# A nanobody against the autoproteolytic subunit of DNA polymerase V

Target, the Pseudomonadota translesion DNA polymerase V autoproteolytic subunit or a domain of it: MVQGTVRAGFPSPADDFSVKRHDLNELLITHPSATFFWRVRGTSMLAAGIADGDILVVNRALVPHHGDIVVAEVDNDFTVKYLHKRAGRVKLRAADPTFPDIVFEDAEAQRLVVVGVVTSTIKRFR

Starting binder, a 124-residue nanobody: QVQLQESGGGLEQAGDSLRLSCAASGLTGGLEPSGWFRQAPGKEREFVAYIIWSGGSTYYTNSVKGRFTISRDNAKNTVYLQMNSLKPEDTAVYYCARSLFYGDLKSEEDYDYWGQGTQVTVSS

Folding the sequences together gives this model.
């Protein structure tokens, strides 16, 4: 049973809460010891459905591949971007093209630390 | 109910050391990111340091790097700030804070819970 229901006028004690509760962590987390939740600041990934204040599910056990959304550290600042890793070049790219790419040349690859791969976003409406 | 309590503040001389502690109750486990802020008289509260326990990474404002060390004891649910080579400009009320989420945790708005503060005064 994966959902509860809200019924007008008459709460359903058993139906509203189901006999088996789902732990959201079990639904979203494949590697519990390598997974954490990241609060988003900024709007560079809005076109990817990631808004300021969203909570990202970030998995550190995944190997980052081209096209993944990653949390990355660059020069002691954190950012959430697409990882562009093609033809020997590494870039971090916003979903919004008005933001400049962050490009890493061969010797500067050490400036980039991928913290983890973003697997989900959680929107909170209060 | 989450509560954070700082301790260890006091009056020190320039060049001395002091260790602040922040004990937490009402939190489950030691996974929450933790930070220290300070507020000098008449100033805005400013970031000092934070620690991300998963992986052990620490981050510091430039004026304290190399002098201050943030650390954590998960068994005691306590975060520490070791302050060495104190300077008069370190005089402030020091606040500990905890966040429910990871992030770039250098602003007050990034933290969900706050202690009441402990005074540190450094005389020349």
């Amino acid at each position: 049973m994966v959902q509860g229901t809200v019924r007008a006028g008459f709460p359903s004690p058993a139906d509203d809460f189901s006999v088996k509760r789902h732990d959201l962590n079990e639904l979203l987390i494949t590697h519990p010891s390598a997974t954490f939740f990241w609060r988003v600041r900024g709007t560079s990934m809005l076109a990817a459905g990631i808004a300021d204040g969203d909570i990202l599910v970030v998995n550190r056990a995944l190997v980052p591949h081209h096209g993944d959304i990653v949390v990355a550290e660059v020069d002691n600042d954190f950012t959430v971007k697409y990882l562009h890793k093609r033809a020997g070049r590494v870039k971090l790219r916003a979903a919004d093209p008005t933001f400049p790419d962050i490009v890493f040349e061969d010797a500067e690859a050490q400036r980039l630390v991928v913290v983890g791969v973003v697997t989900s976003t959680i929107k909170r409406f209060r | 109910q989450v509560q954070l309590q700082e301790s260890g503040g006091g009056l020190e001389q320039a060049g001395d050391s002091l260790r602040l502690s922040c004990a937490a109750s009402g939190l489950t486990g030691g996974l929450e990111p933790s930070g220290w802020f300070r507020q000098a008289p008449g100033k805005e509260r400013e970031f000092v340091a934070y620690i991300i326990w998963s992986g052990g990474s620490t981050y510091y404002t430039n004026s304290v790097k190399g002098r201050f060390t943030i650390s954590r004891d998960n068994a005691k649910n306590t975060v520490y700030l070791q302050m060495n080579s104190l300077k008069p400009e370190d005089t402030a009320v020091y606040y500990c804070a905890r966040s429910l989420f990871y992030g770039d945790l250098k602003s007050e708005e990034d933290y969900d819970y706050w202690g009441q503060g402990t005074q540190v005064t450094v005389s020349s």

The target site combines strand residues Phe36 to Arg39, Ile55, Glu73, Asp77, Phe78 and Val115 with loop residues Arg41, Arg60, Asn76 and Arg124. Numbering is sequential along each chain, not by an antibody scheme.

Every structure and binding outcome here is computed; none is measured. Each variant mutates the binder and is compared with the parent sequence, the best design so far.

## Contacts from CDR2 and CDR3

Q: Binder Tyr59 hydrogen-bonds to target Glu73 and packs against it and Phe78, while binder Phe101 rests on target Arg39, Ile55 and Arg124. Is p.Tyr59Leu + p.Phe101Asn predicted to be deleterious to binding?

A: Yes, severely. No reliable complex emerges. Losing both rings and a hydroxyl probably costs too much packing and hydrogen bonding, though the mutations cannot be judged separately.

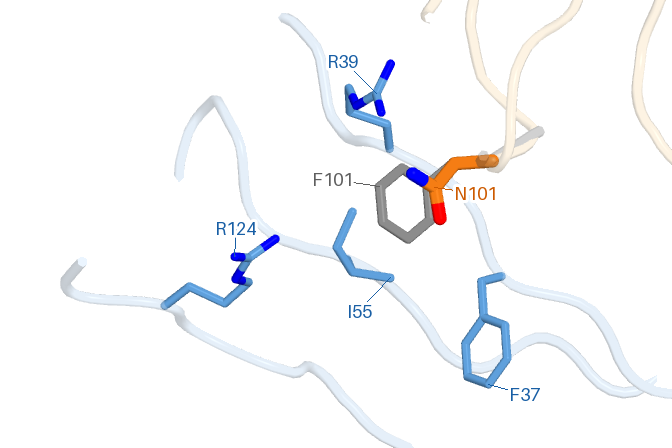
Close-up of p.Phe101Asn, with the old side chain gray, the new one orange, and target Phe37, Arg39, Ile55 and Arg124 blue. Throughout, dashed lines are the polar contacts of just the one model drawn; the discussion ignores those that don't recur across predictions.

Q: Binder Asp104 touches target Phe78 and lies near the like-charged target Asp77. With p.Asp104Arg, does the modelled binder become less sticky?

A: No, it is about equally sticky, so the parent stays. Arginine keeps the Phe78 contact and forms a salt bridge with Asp77, and binder Ile52 and Phe101 gain packing. However, binder Lys106 loses its hydrogen bond to the target Asn76 backbone, which may cancel the gains.

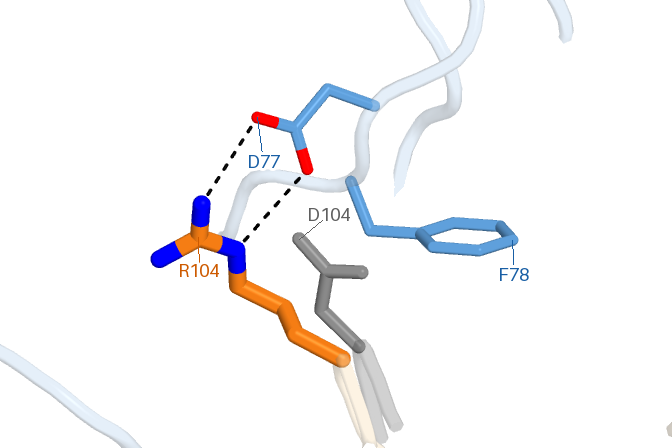
p.Asp104Arg with target Asp77 and Phe78.

Q: The backbone of binder Glu109 hydrogen-bonds to target Arg41. Is p.Glu109Pro a good or bad idea for binding?

A: A good idea: predicted affinity rises, and this becomes the parent sequence. Proline only grazes target Arg39 and Arg41. Binder Phe101 gains target Phe37, while binder Tyr59 loses its contacts. That exchange hardly explains the improvement; proline may instead stiffen CDR3 in a useful shape.

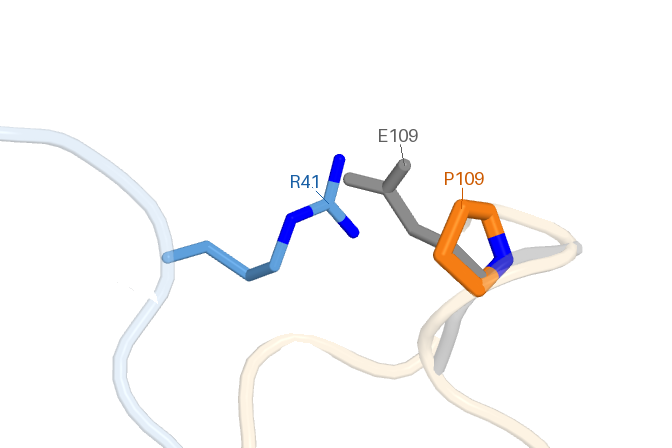
p.Glu109Pro near target Arg41, with the parent superposed on the variant's pose.

Q: Binder Phe101 now covers target Phe37, Arg39, Ile55 and Arg124. Binder Tyr102 packs against target Phe36 and Trp38 and pairs its backbone with Phe37 and Arg39. Is p.Phe101Leu + p.Tyr102Ile predicted to be deleterious?

A: Yes, strongly, and the binder cannot be placed with confidence. Both replacements are hydrophobic, so this patch may need the breadth of aromatic rings as well as a nonpolar surface.

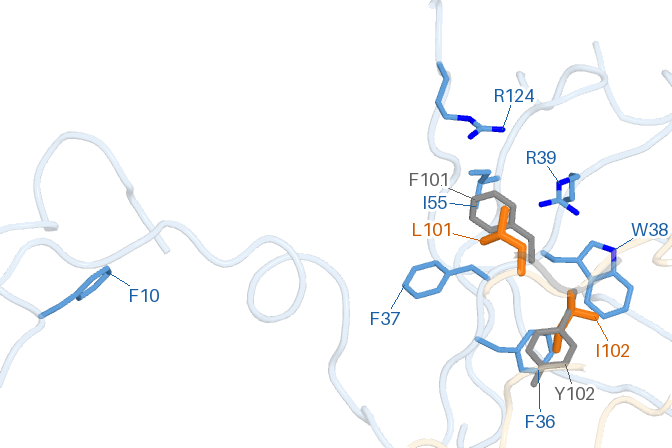
p.Phe101Leu + p.Tyr102Ile with target Phe10, Phe36 to Arg39, Ile55 and Arg124.

## The rim of the interface

Q: Binder Leu31 in CDR1 and Ser54 in CDR2 make no lasting target contact. Does p.Leu31Phe + p.Ser54Gly make the modelled binder less sticky?

A: No, it is about as sticky, and the parent is kept. Binder Trp53 gains contact with target Arg60, but neither new residue engages the target, which probably explains the tolerance.

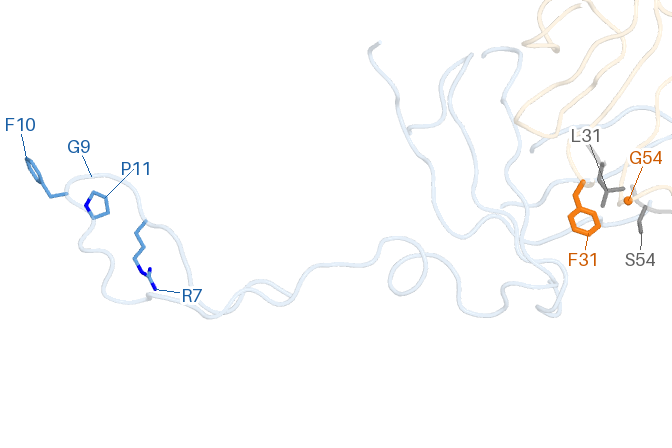
p.Leu31Phe + p.Ser54Gly with target Arg7, Gly9, Phe10 and Pro11.

Q: Binder Tyr50 brushes target Phe78, and binder Ser107 brushes target Arg41. Is p.Tyr50Asn + p.Ser107Asn a good or bad idea?

A: Neither, really. Predicted binding holds steady, and the parent remains. Neither asparagine keeps a steady contact, while binder Ile52 settles against Phe78. The original glancing contacts apparently contribute little.

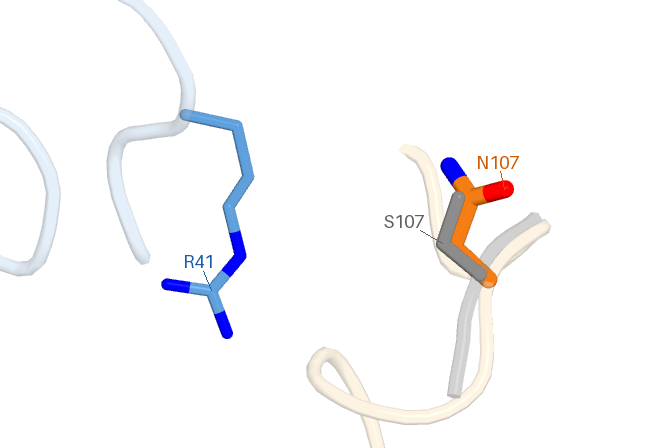
p.Ser107Asn with target Arg41.

## The charged stretch of CDR3

Q: Binder Lys106 forms a salt bridge with target Asp77 and a hydrogen bond to the target Asn76 backbone. Is p.Lys106His predicted to be deleterious?

A: Yes. Histidine makes no steady contact, probably because it is shorter and mostly uncharged. Binder Trp53 reaches target Val115 and binder Tyr59 recovers target Glu73 and Phe78, but these do not make up the loss.

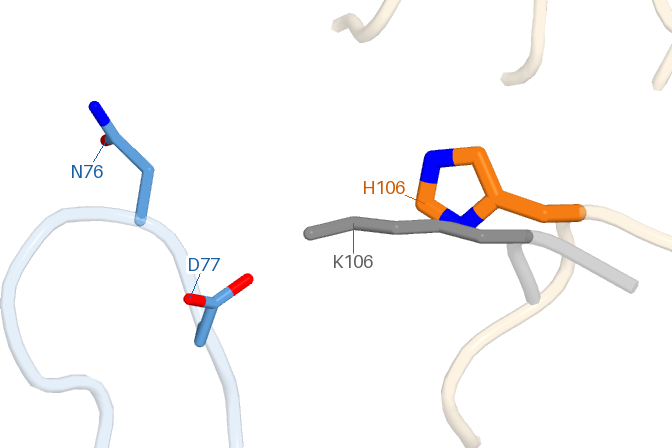
p.Lys106His with target Asn76 and Asp77.

Q: Binder Tyr111 just reaches target Arg39, with which binder Asp112 forms a salt bridge. With p.Tyr111Gly + p.Asp112Tyr, does the modelled binder become less sticky?

A: Yes, far less, and no dependable pose is found. Arg39 loses an acidic partner, and glycine may loosen the loop's base. Either could be responsible.

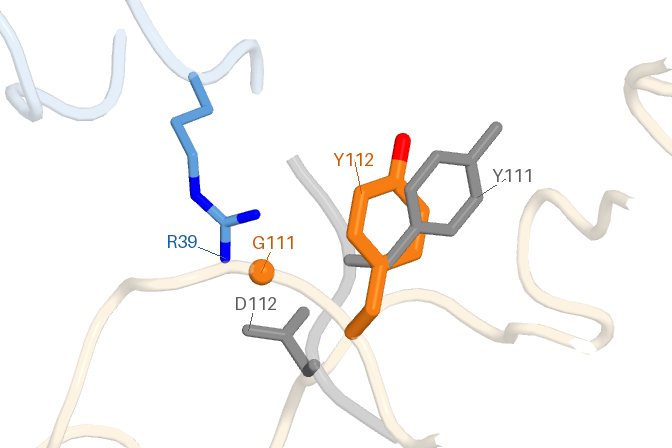
p.Tyr111Gly + p.Asp112Tyr near target Arg39, with the variant superposed on the parent's pose.

Q: Binder Asp110 hydrogen-bonds through its backbone to target Arg39 and forms a salt bridge with target Arg41. Is p.Asp110Pro a good or bad idea?

A: A bad idea: predicted binding drops sharply, leaving no convincing complex. Proline removes the charge and restricts the backbone, so it plausibly disturbs both interactions. Unlike position 109, this position seems unable to accommodate it.

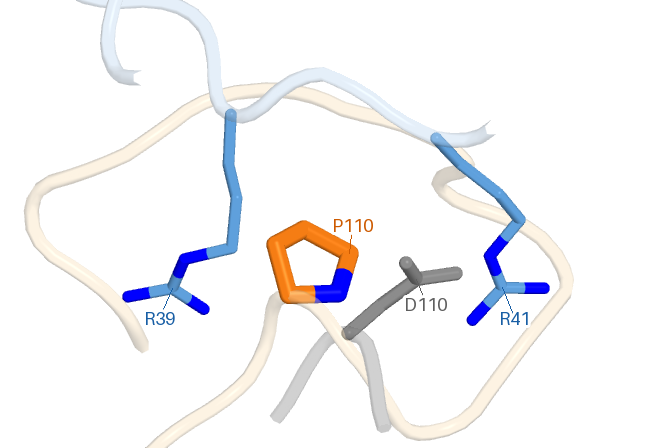
p.Asp110Pro with target Arg39 and Arg41.

## The aromatic patch and its neighbors

Q: Binder Trp53 leans on target Phe36, and binder Phe101 on target Phe37, Arg39, Ile55 and Arg124. Is p.Trp53Glu + p.Phe101Leu predicted to be deleterious?

A: Yes. Glutamate finds no stable partner, and leucine keeps only Arg39 and Ile55. Reduced packing at either position could explain the decline. Leucine does allow a pose here, hinting that p.Tyr102Ile contributed to the larger loss seen earlier.

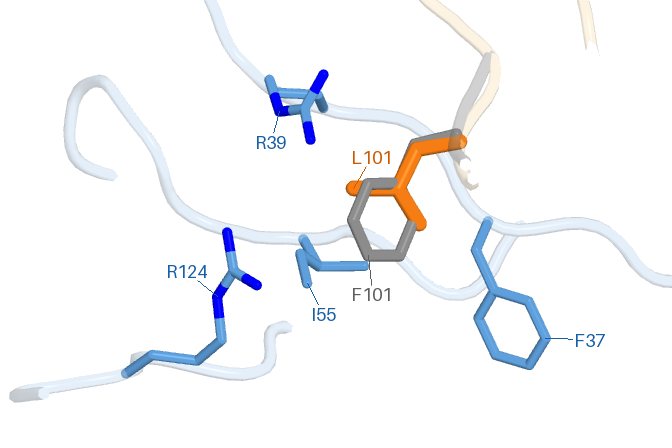
p.Phe101Leu with target Phe37, Arg39, Ile55 and Arg124.

Q: Binder Asp104 still sits near target Asp77, and binder Leu105 has no steady contact. Does p.Asp104Ser + p.Leu105Gly make the modelled binder less sticky?

A: No, it becomes stickier, and these mutations join Pro109 in the parent sequence. Serine lightly touches target Trp38 and Phe78, while glycine stays out of contact. Binder Ile52 gains Trp38, and binder Tyr59 again bonds to and packs against target Glu73. Relief of charge repulsion may help, but Arg104 also removes it without benefit, so smaller side chains or a freer backbone may matter too.

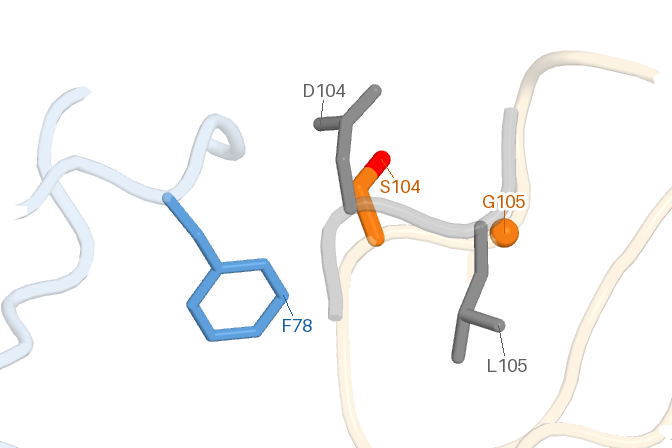
p.Asp104Ser + p.Leu105Gly with target Phe78.

Q: Binder Phe101 lies against target Phe37, Arg39, Ile55 and Arg124. Is p.Phe101Glu a good or bad idea?

A: A bad idea: predicted binding falls steeply, and the pose becomes uncertain. Despite the nearby arginines, an acid does not replace the ring. The pocket probably wants a broad surface against Ile55 and the arginines' hydrocarbon stems.

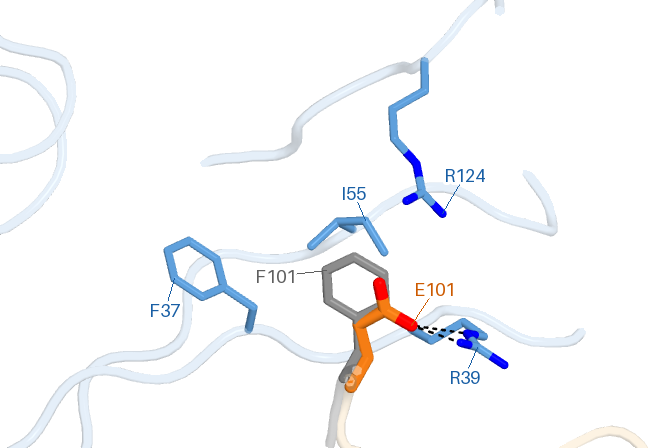
p.Phe101Glu with target Phe37, Arg39, Ile55 and Arg124.

Q: Binder Tyr111 has only a glancing contact with target Arg39. Is p.Tyr111Phe predicted to be deleterious?

A: Yes, severely, with no trustworthy pose. The target contacts do not explain why removing a hydroxyl matters so much. It may support the nanobody's own loop structure.

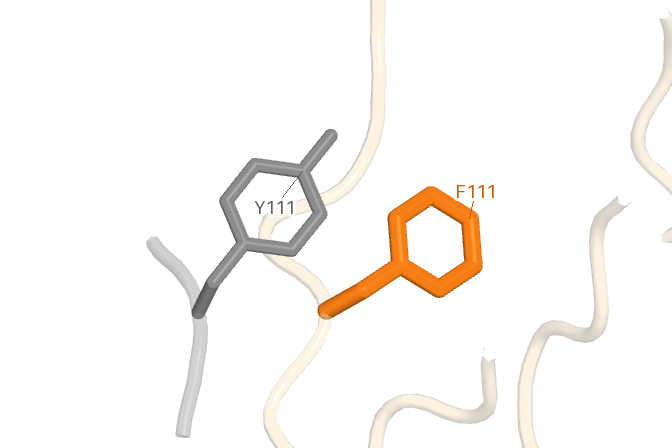
p.Tyr111Phe, with no target residue close enough to draw.

Q: Binder Trp53 now packs against target Phe36, Trp38 and Val115. Binder Tyr102 also touches Phe36 and Trp38 and pairs with the target backbone. With p.Trp53Tyr + p.Tyr102Ser, does the modelled binder become less sticky?

A: Yes, less sticky. Tyr53 only skims target Arg60, whereas Ser102 keeps the same packing partners and backbone bonds. Binder Asp110 gains packing on target Arg41, but binder Pro109 loses a backbone bond to it, and binder Phe101 loses target Phe37. Smaller side chains probably cover the aromatic patch less well, though their separate effects are unknown.

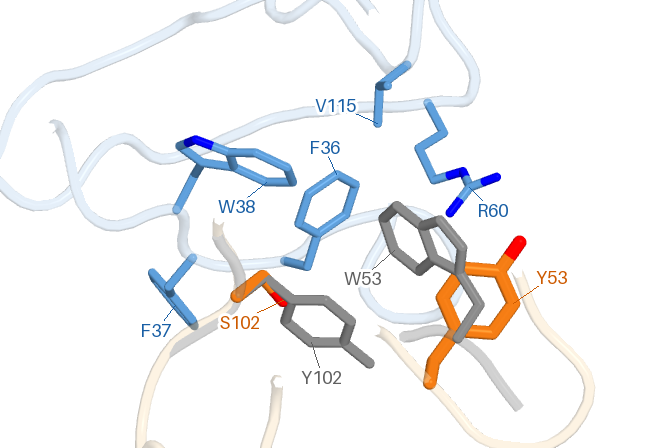
p.Trp53Tyr + p.Tyr102Ser with target Phe36, Phe37, Trp38, Arg60 and Val115.

Q: Binder Trp53 covers target Phe36, Trp38 and Val115, while binder Ser104 grazes target Trp38 and Phe78. Is p.Trp53Tyr + p.Ser104Ile a good or bad idea?

A: A bad idea: predicted binding drops greatly. Isoleucine packs against Phe78, but Tyr53 has no steady contact. Binder Tyr59 loses packing on target Glu73, and binder Lys106 loses its bond to target Asn76. Tyrosine again seems a poor substitute for tryptophan, and branched isoleucine may also displace the loop.

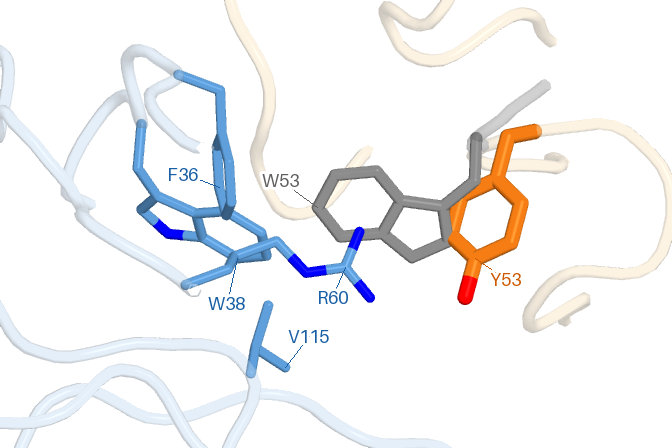
p.Trp53Tyr with target Phe36, Trp38, Arg60 and Val115.

Q: Binder Tyr102 lies along target Phe36 to Arg39, and binder Asp112 pairs with the charge of Arg39. Is p.Tyr102Arg + p.Asp112Ser predicted to be deleterious?

A: Yes, heavily, and no binding mode stands out. Adding a positive charge while removing a negative one probably suits this arginine-rich site poorly, although neither mutation is tested alone.

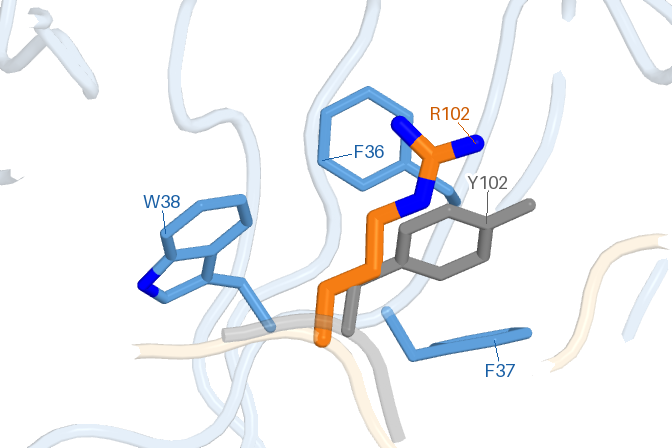
p.Tyr102Arg with target Phe36, Phe37 and Trp38.

## Glycines in the binding loops

Q: Binder Gly29 in CDR1 makes no steady target contact. Does p.Gly29Phe make the modelled binder less sticky?

A: No, it becomes stickier, and Phe29 enters the parent sequence. The new ring has no steady target contact either, and binder Phe101 loses target Phe37, so the contacts do not explain the gain. Phenylalanine may stabilize CDR1 from within.

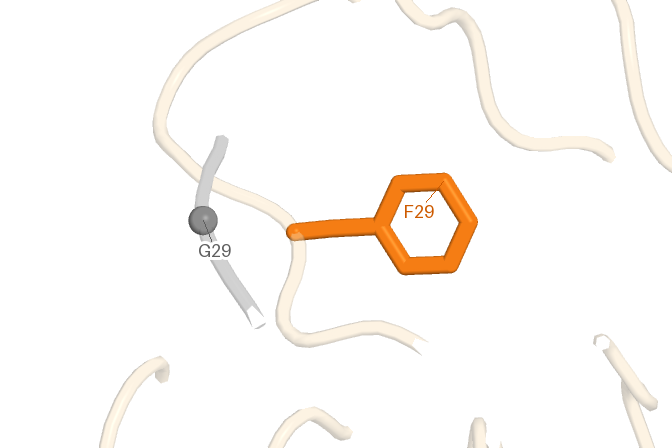
p.Gly29Phe, with the parent superposed on the variant's pose and no target residue close enough to draw.

Q: Binder Gly103 lightly touches target Trp38. Is p.Gly103Leu a good or bad idea?

A: A bad idea: predicted binding falls sharply, without a credible pose. There may be no room for leucine beside Trp38, or the loop may need a backbone turn that glycine makes easily.

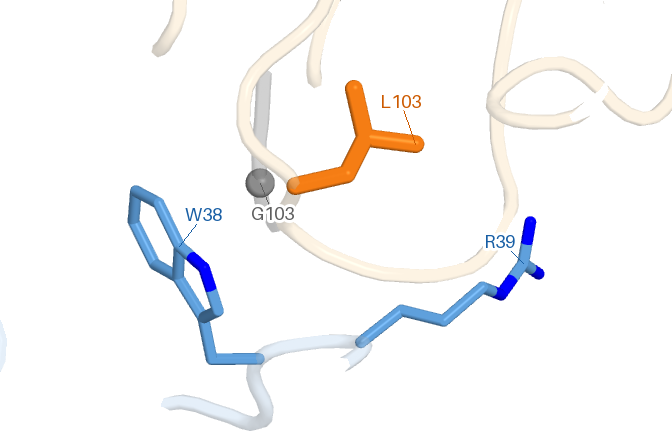
p.Gly103Leu with target Trp38 and Arg39.

## What the target asks of a binder

The best design carries p.Gly29Phe + p.Asp104Ser + p.Leu105Gly + p.Glu109Pro. It is predicted to bind far better than the start, with moderate confidence in the modelled interface.

Final sequence: QVQLQESGGGLEQAGDSLRLSCAASGLTFGLEPSGWFRQAPGKEREFVAYIIWSGGSTYYTNSVKGRFTISRDNAKNTVYLQMNSLKPEDTAVYYCARSLFYGSGKSEPDYDYWGQGTQVTVSS

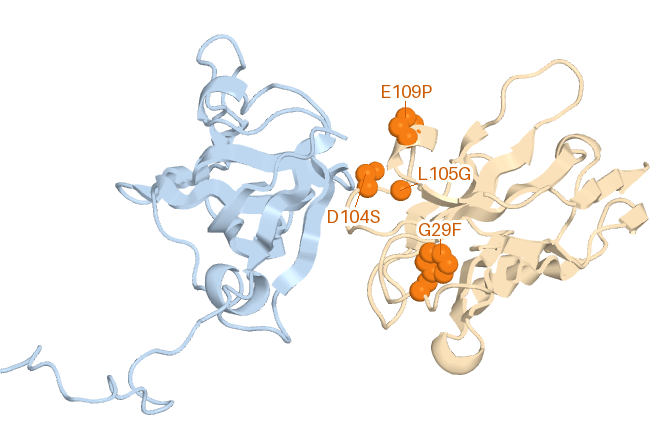
The final complex, with the target pale blue, the binder pale orange, and side chains that differ from the start as orange spheres.

The predictions favor an aromatic core. Binder Phe101 covers target Arg39, Ile55 and Arg124, and binder Trp53 covers target Phe36, Trp38 and Val115. Binder Tyr102 packs against that same patch while pairing its backbone with the target strand. Binder Tyr59 adds packing and a hydrogen bond at target Glu73, though its contacts come and go.

Around this core, they favor complementary charges: binder Lys106 for target Asp77, Asp110 for target Arg41, and Asp112 for target Arg39. The favored mutations make little direct contact and may work by shaping the binder's loops: Phe29, Pro109, and the small Ser104 and Gly105 together.

The predictions argue against shrinking or charging the core aromatics, removing the salt bridges, putting proline at binder position 110, or adding bulk at 103. They also favor keeping binder Tyr111 with its hydroxyl, even though it scarcely reaches the target.